The target is a Fis family transcriptional regulator from Pseudoalteromonas: MTKTEKRLDKVIRVALTQACELAKEHVHEFSWLTHTADLKKLPQSLKVSCYCKELPITAEQTQLISSLIIKELSAKDLTINVKAISFLKE

The starting binder is a 123-residue nanobody, numbered sequentially rather than by an antibody scheme: EVQLLESGGGEVQPGGSLRLSCAASGFTLSPDLMSWYRQAPGKQREWVSVIQDTGATFYAESVKGRFTISRDNAKNTLYLQMSSLRAEDTAVYYCVRYNSSKILDFNARRYYWGQGTLVTVKP

The target site is mostly helical. One stretch runs from K10 to H26 and includes the hydrophobic V11, V14 and L22. Another runs from E60 to K76, setting L64 and L68 beside the charged K71 and E72, with D77 in the following loop. All structures and binding effects here are computed predictions, plausible guesses rather than measurements.

## Trial 1: F58L/Y98R

The starting design is the current lead, and with no reliable pose it has no contacts to read. F58L shrinks a CDR2 aromatic, and Y98R turns one in CDR3 into a positive charge. The variant is predicted to bind more weakly. It also lacks a reliable pose, so contacts cannot say why.

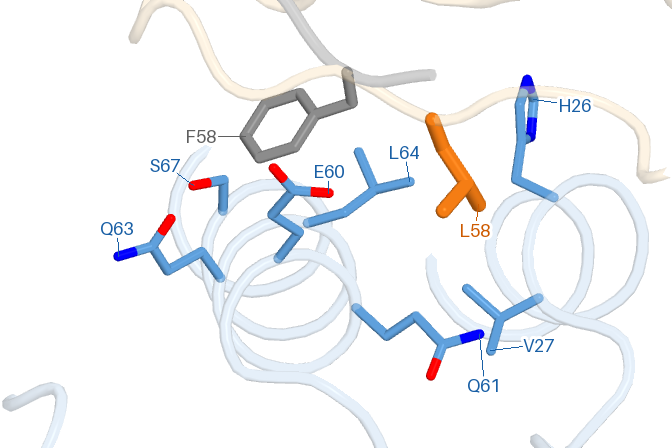
F58L near target E60, Q63 and L64, with the old side chain gray, the new one orange and target residues blue. Each close-up shows one of several predicted models, with close polar atoms joined by dashes; a bond that most other predictions lack is treated as absent in the text.

## Trial 2: I103S/F106L

Still on the unplaced starting design, two hydrophobic CDR3 residues become smaller, one of them also polar. The modelled interface improves greatly, and this becomes the current lead. L106 packs against target V14, T17 and Q18, while S103 only grazes target V14 and K76. Leucine may fit that helix face better, and serine may relieve crowding, but their contributions cannot be separated.

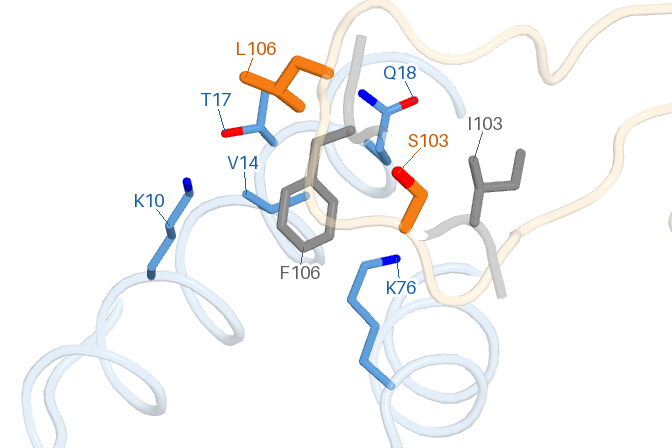
I103S/F106L with target V14, T17, Q18 and K76.

## Trial 3: L33K/L106I

L33K adds charge to a CDR1 position that brushes target L22 and L68. L106I reshapes the side chain lying on target V14, T17 and Q18. Predicted binding is far weaker, and no dependable pose remains. Lysine may be unwelcome beside leucines, or isoleucine's branch near the backbone may spoil the fit.

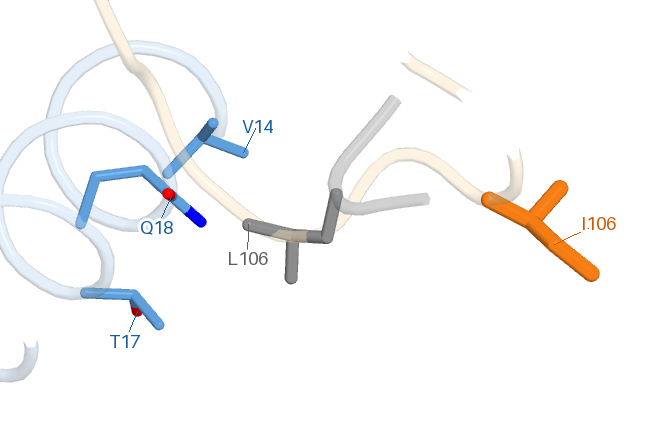
L106I laid onto the current lead's pose, beside target V14, T17 and Q18.

## Trial 4: L104D/A108P

In CDR3, L104 nestles among target K10, V11, V14 and K76, while A108 has no lasting contact. With aspartate and proline in their places, the modelled interface deteriorates sharply. D104 merely skims target R7, P108 skims target K76, and hydrogen bonds to target K71 and E72 disappear. Losing a hydrophobic anchor is a likely cause, though proline could also distort the loop.

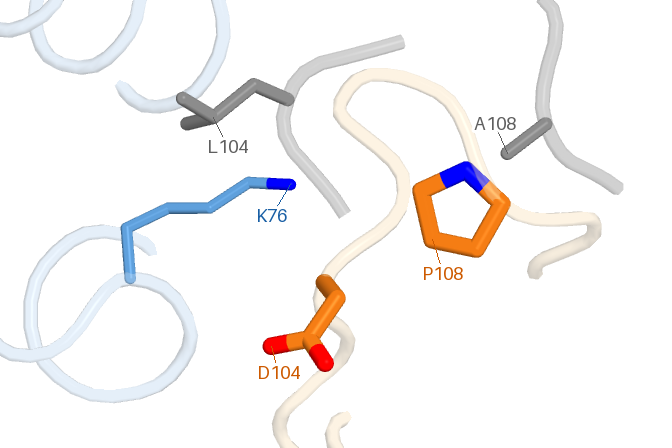
L104D/A108P near target K76, with the old binder laid onto the new pose.

## Trial 5: T57P

Proline replaces a CDR2 threonine in light contact with target E60. The design is predicted to bind more weakly. P57 makes no stable contact, and despite gains elsewhere, binder F58 leaves target Q63 and binder K64 loses its salt bridge to target E60. Proline's rigid backbone may displace its neighbours.

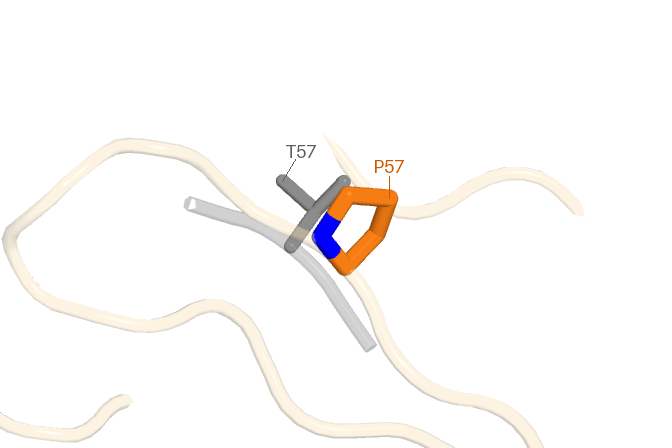
T57P, with no target residue close enough to draw.

## Trial 6: F58L/L106G

These replacements trim F58, which rests on target E60, Q63 and L64, and remove the L106 side chain from target V14, T17 and Q18. The modelled interface deteriorates badly. The pose shifts, with L58 against target Q61 and L64 and the G106 backbone hydrogen bonding to target K76. That bond probably cannot repay the lost packing, though either replacement could be responsible.

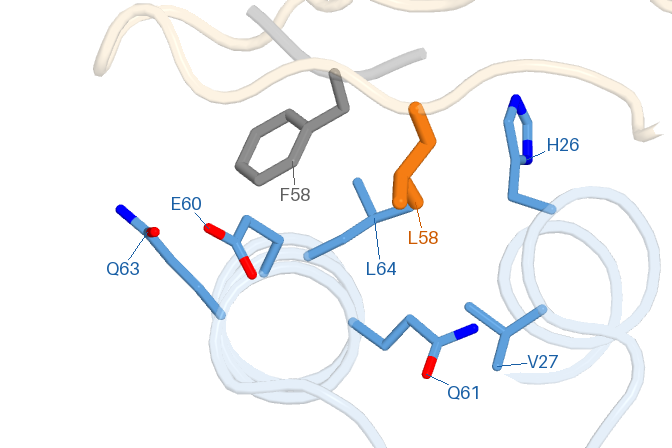
F58L among target E60, Q61, Q63 and L64.

## Trial 7: F58W

The same phenylalanine, on target E60, Q63 and L64, now grows into tryptophan. Predicted binding is about unchanged, and the current lead keeps F58. W58 lies against target E60, L64 and S67 and hydrogen bonds to the E60 backbone, while binder D53 stops packing on target K71. There seems to be room for a larger ring, but no net reward.

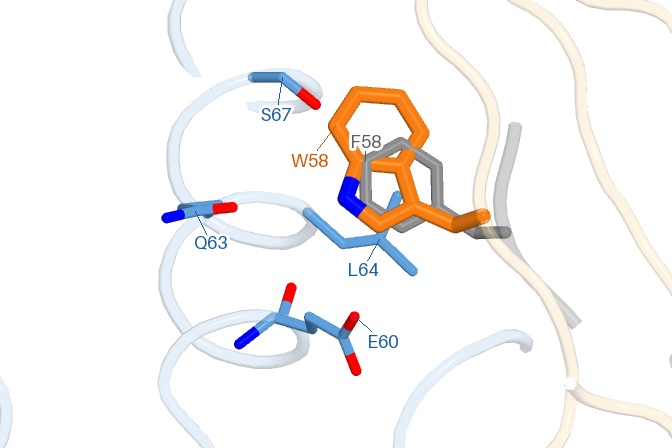
F58W with target E60, Q63, L64 and S67.

## Trial 8: S103R

A long, positive arginine replaces the serine that lightly touches target V14 and K76. The variant is predicted to bind far more weakly and cannot be placed with confidence. Bulk, repulsion from target K76, or both may be the cause.

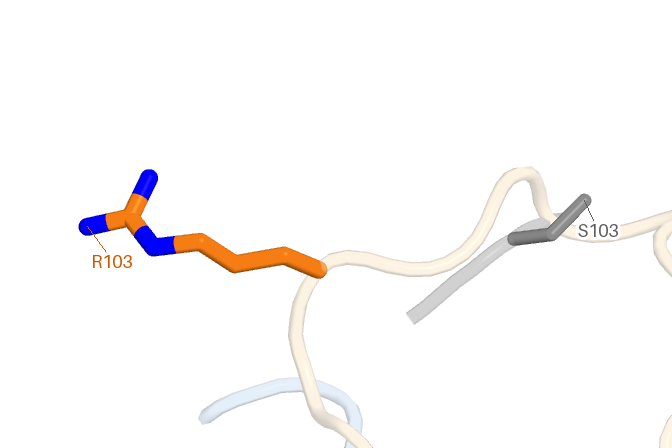
S103R laid onto the current lead's pose, with no target residue close enough to draw.

## Trial 9: S103G

Glycine removes that serine's side chain from the edge of target V14 and K76. The modelled interface deteriorates. G103 forms a backbone hydrogen bond with target A75, but binder S100 and S101 lose their bonds to target E72 and K76. Extra flexibility may let the loop settle differently.

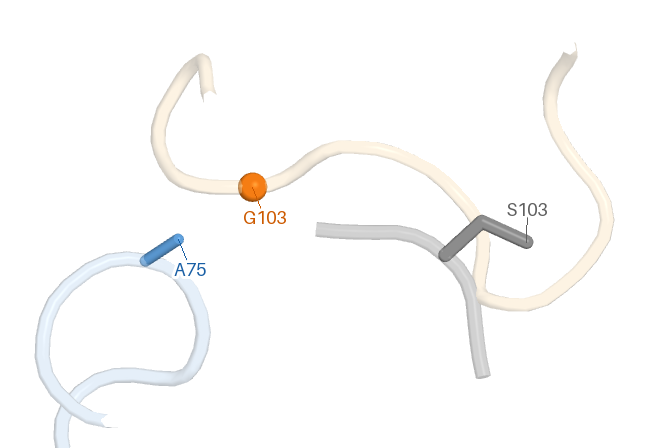
S103G beside target A75, with the old binder laid onto the new pose.

## Trial 10: L33M/V50Y

L33, just reaching target L22 and L68, becomes methionine, and CDR2's V50, against target H26, becomes tyrosine. Weaker binding is predicted. M33 packs on target L68 and K71, and Y50 on target L64 and L68, while binder D53 loses its packing on K71. The new contacts look reasonable and do not readily explain the decline.

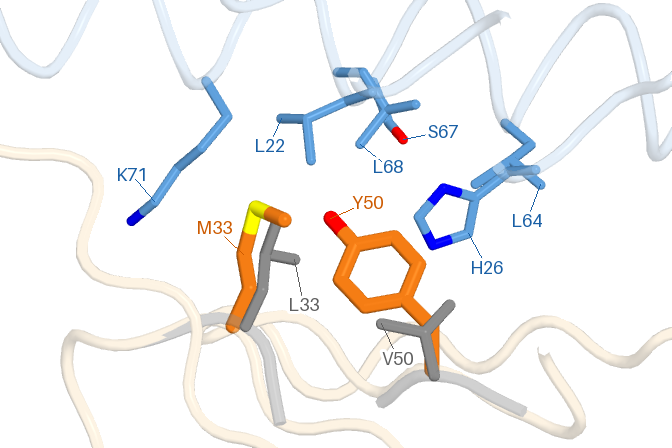
L33M/V50Y with target L22, H26, L64, L68 and K71.

## Trial 11: P31E/K102F

The backbone of P31 in CDR1 hydrogen bonds to target K71, and K102 in CDR3 forms a salt bridge with target D77. Replacing them with glutamate and phenylalanine makes the modelled interface much worse. E31 hardly reaches target K71, and F102 leans on target A75 and K76. That packing may be a poor exchange for the polar links.

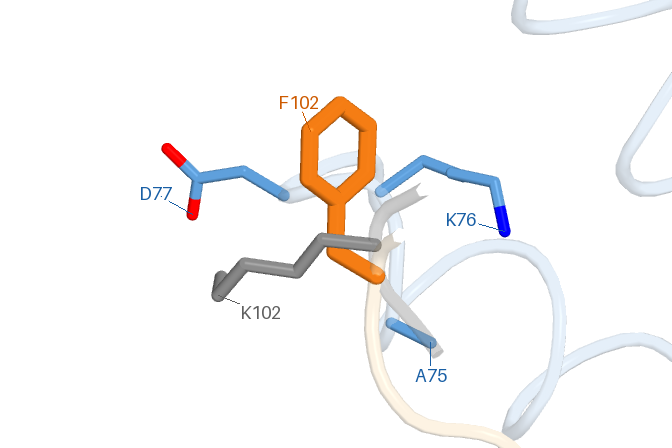
K102F near target A75, K76 and D77.

## Trial 12: S103K/L106D

Charges replace S103, at the fringe of target V14 and K76, and L106, on target V14, T17 and Q18. Predicted binding falls steeply, with no trustworthy pose. Lysine may share arginine's difficulty at 103, and burying aspartate against a valine is probably costly.

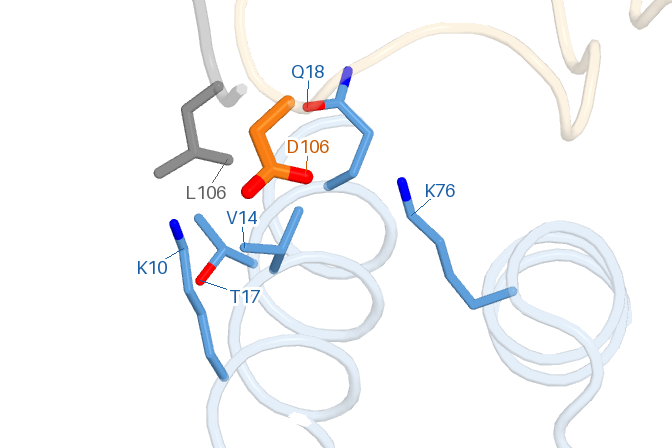
L106D with target V14, T17 and Q18.

## Trial 13: L104W

Tryptophan replaces the leucine tucked among target K10, V11, V14 and K76. The modelled interface deteriorates severely. W104 finds no steady contact, and binder S100 and S101 lose their hydrogen bonds to the target. Hydrophobicity alone appears insufficient, as the ring is probably too large for this spot.

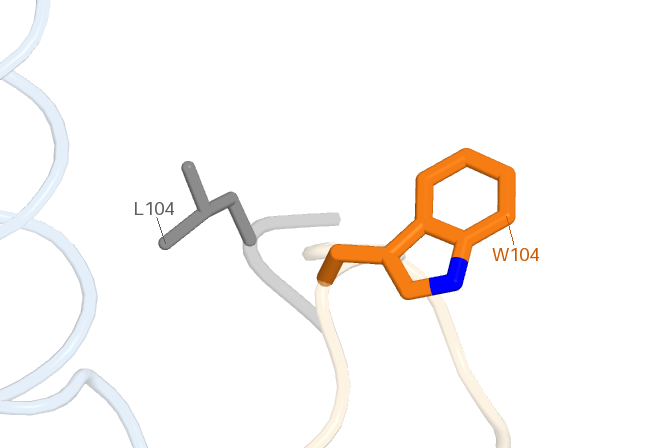
L104W, with the old binder laid onto the new pose and no target residue close enough to draw.

## Trial 14: D53W/S100D

D53 in CDR2 packs against target K71 and forms a salt bridge with it, while S100 hydrogen bonds to target E72. With tryptophan and aspartate there, predicted binding holds roughly level, and the current lead stays. Both new residues pack on target K71, and D100 takes over the salt bridge. Supplying the negative charge from another loop may offset its removal from CDR2.

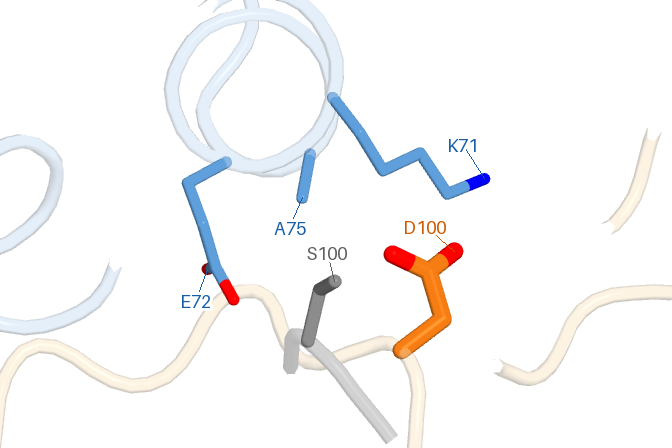
S100D beside target K71, E72 and A75.

## Trial 15: V50R/R110Y

V50, on target H26, becomes arginine. CDR3's R110, which lies on target Q18 near the like charge of target K76, becomes tyrosine. The design is predicted to bind far more weakly and has no convincing pose. Any relief from repulsion may be outweighed by forcing a long, charged residue into valine's place.

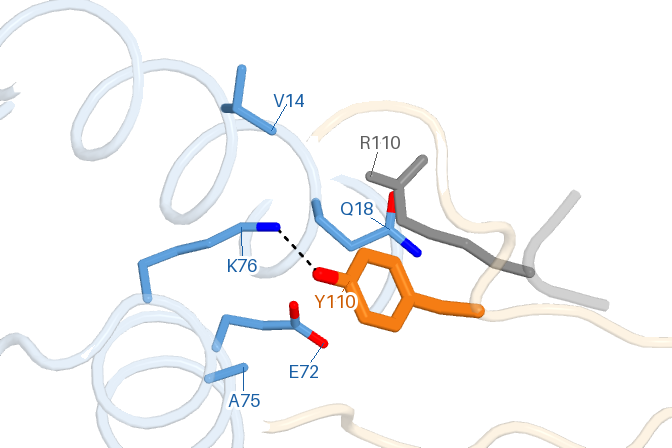
R110Y with target Q18, E72 and K76.

## Trial 16: L33V/D53S

Both side chains shrink: L33, which grazes target L22 and L68, and D53, the salt bridge partner of target K71. The modelled interface deteriorates greatly, leaving the pose uncertain. Unlike in trial 14, nothing replaces the lost charge, which may matter, although valine could also contribute.

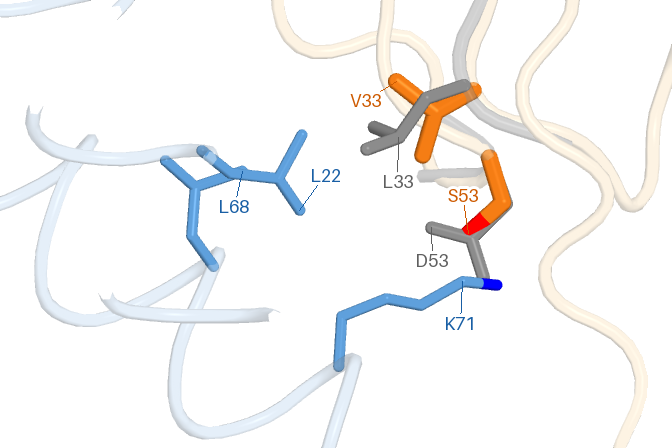
L33V/D53S laid onto the current lead's pose, near target L22, L68 and K71.

## Trial 17: Q52S/Y111M

Serine replaces Q52 in CDR2, which hydrogen bonds to target S67, and methionine replaces Y111 in CDR3, which brushes target L22 and E25. Much weaker binding is predicted, without a settled pose. Serine may be too short to reach the helix, or tyrosine may help support CDR3.

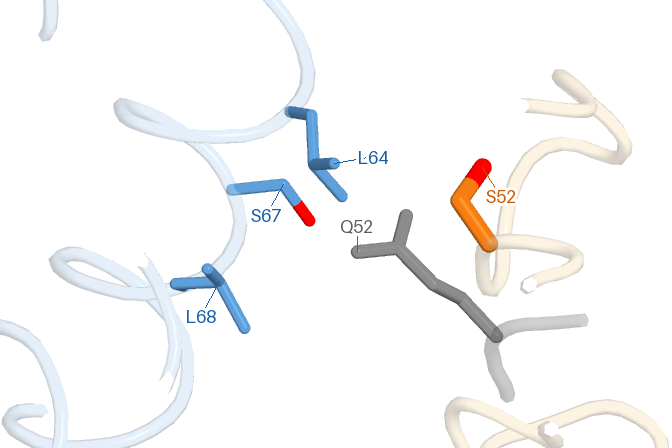
Q52S with target L64, S67 and L68.

## Trial 18: Q52F

Phenylalanine replaces the same glutamine, giving up its hydrogen bond to target S67. The variant is predicted to bind more tightly and becomes the current lead. F52 spreads across target L64, S67, L68 and K71. Binder L33 and W47 gain packing, while D53 and F58 lose some. This largely hydrophobic surface seems better served by a ring than by a polar side chain.

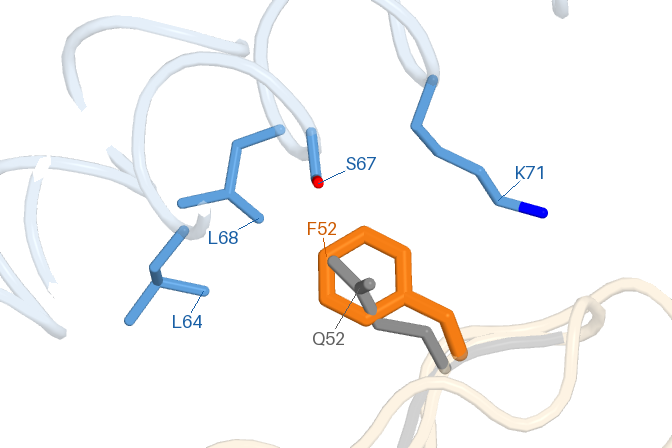
Q52F against target L64, S67, L68 and K71.

## What this target wants

The best design overall carries Q52F/I103S/F106L, with a confidently modelled interface that is far better than the start's: EVQLLESGGGEVQPGGSLRLSCAASGFTLSPDLMSWYRQAPGKQREWVSVIFDTGATFYAESVKGRFTISRDNAKNTLYLQMSSLRAEDTAVYYCVRYNSSKSLDLNARRYYWGQGTLVTVKP

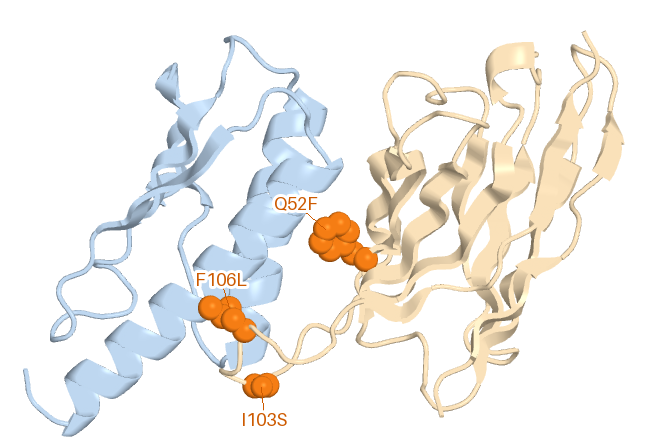
The final complex, with the target pale blue, the binder pale orange and side chains that differ from the start as orange spheres.

The predictions favor well-fitted hydrophobic side chains on both helical stretches. Binder L104 and L106 cover the area around target V14. Aromatics at binder 52 and 58 cover the area around target L64, with tryptophan tolerated at 58. Binder L33, W47, V50 and Y98 add packing around target L22 and H26.

Polar links complete the predicted interface. Target K71 appears to want an acidic partner, supplied by binder D53, while binder K102 and K64 pair with target D77 and E60. Binder P31, Y37, Y98, S100 and S101 contribute hydrogen bonds, and serine is the favored residue of those tried at 103.

The predictions argue against long positive side chains or glycine at binder 103, tryptophan at 104 and proline at 57. Less directly, since these came in paired replacements, they also disfavor charge at 33, 50, 104 and 106.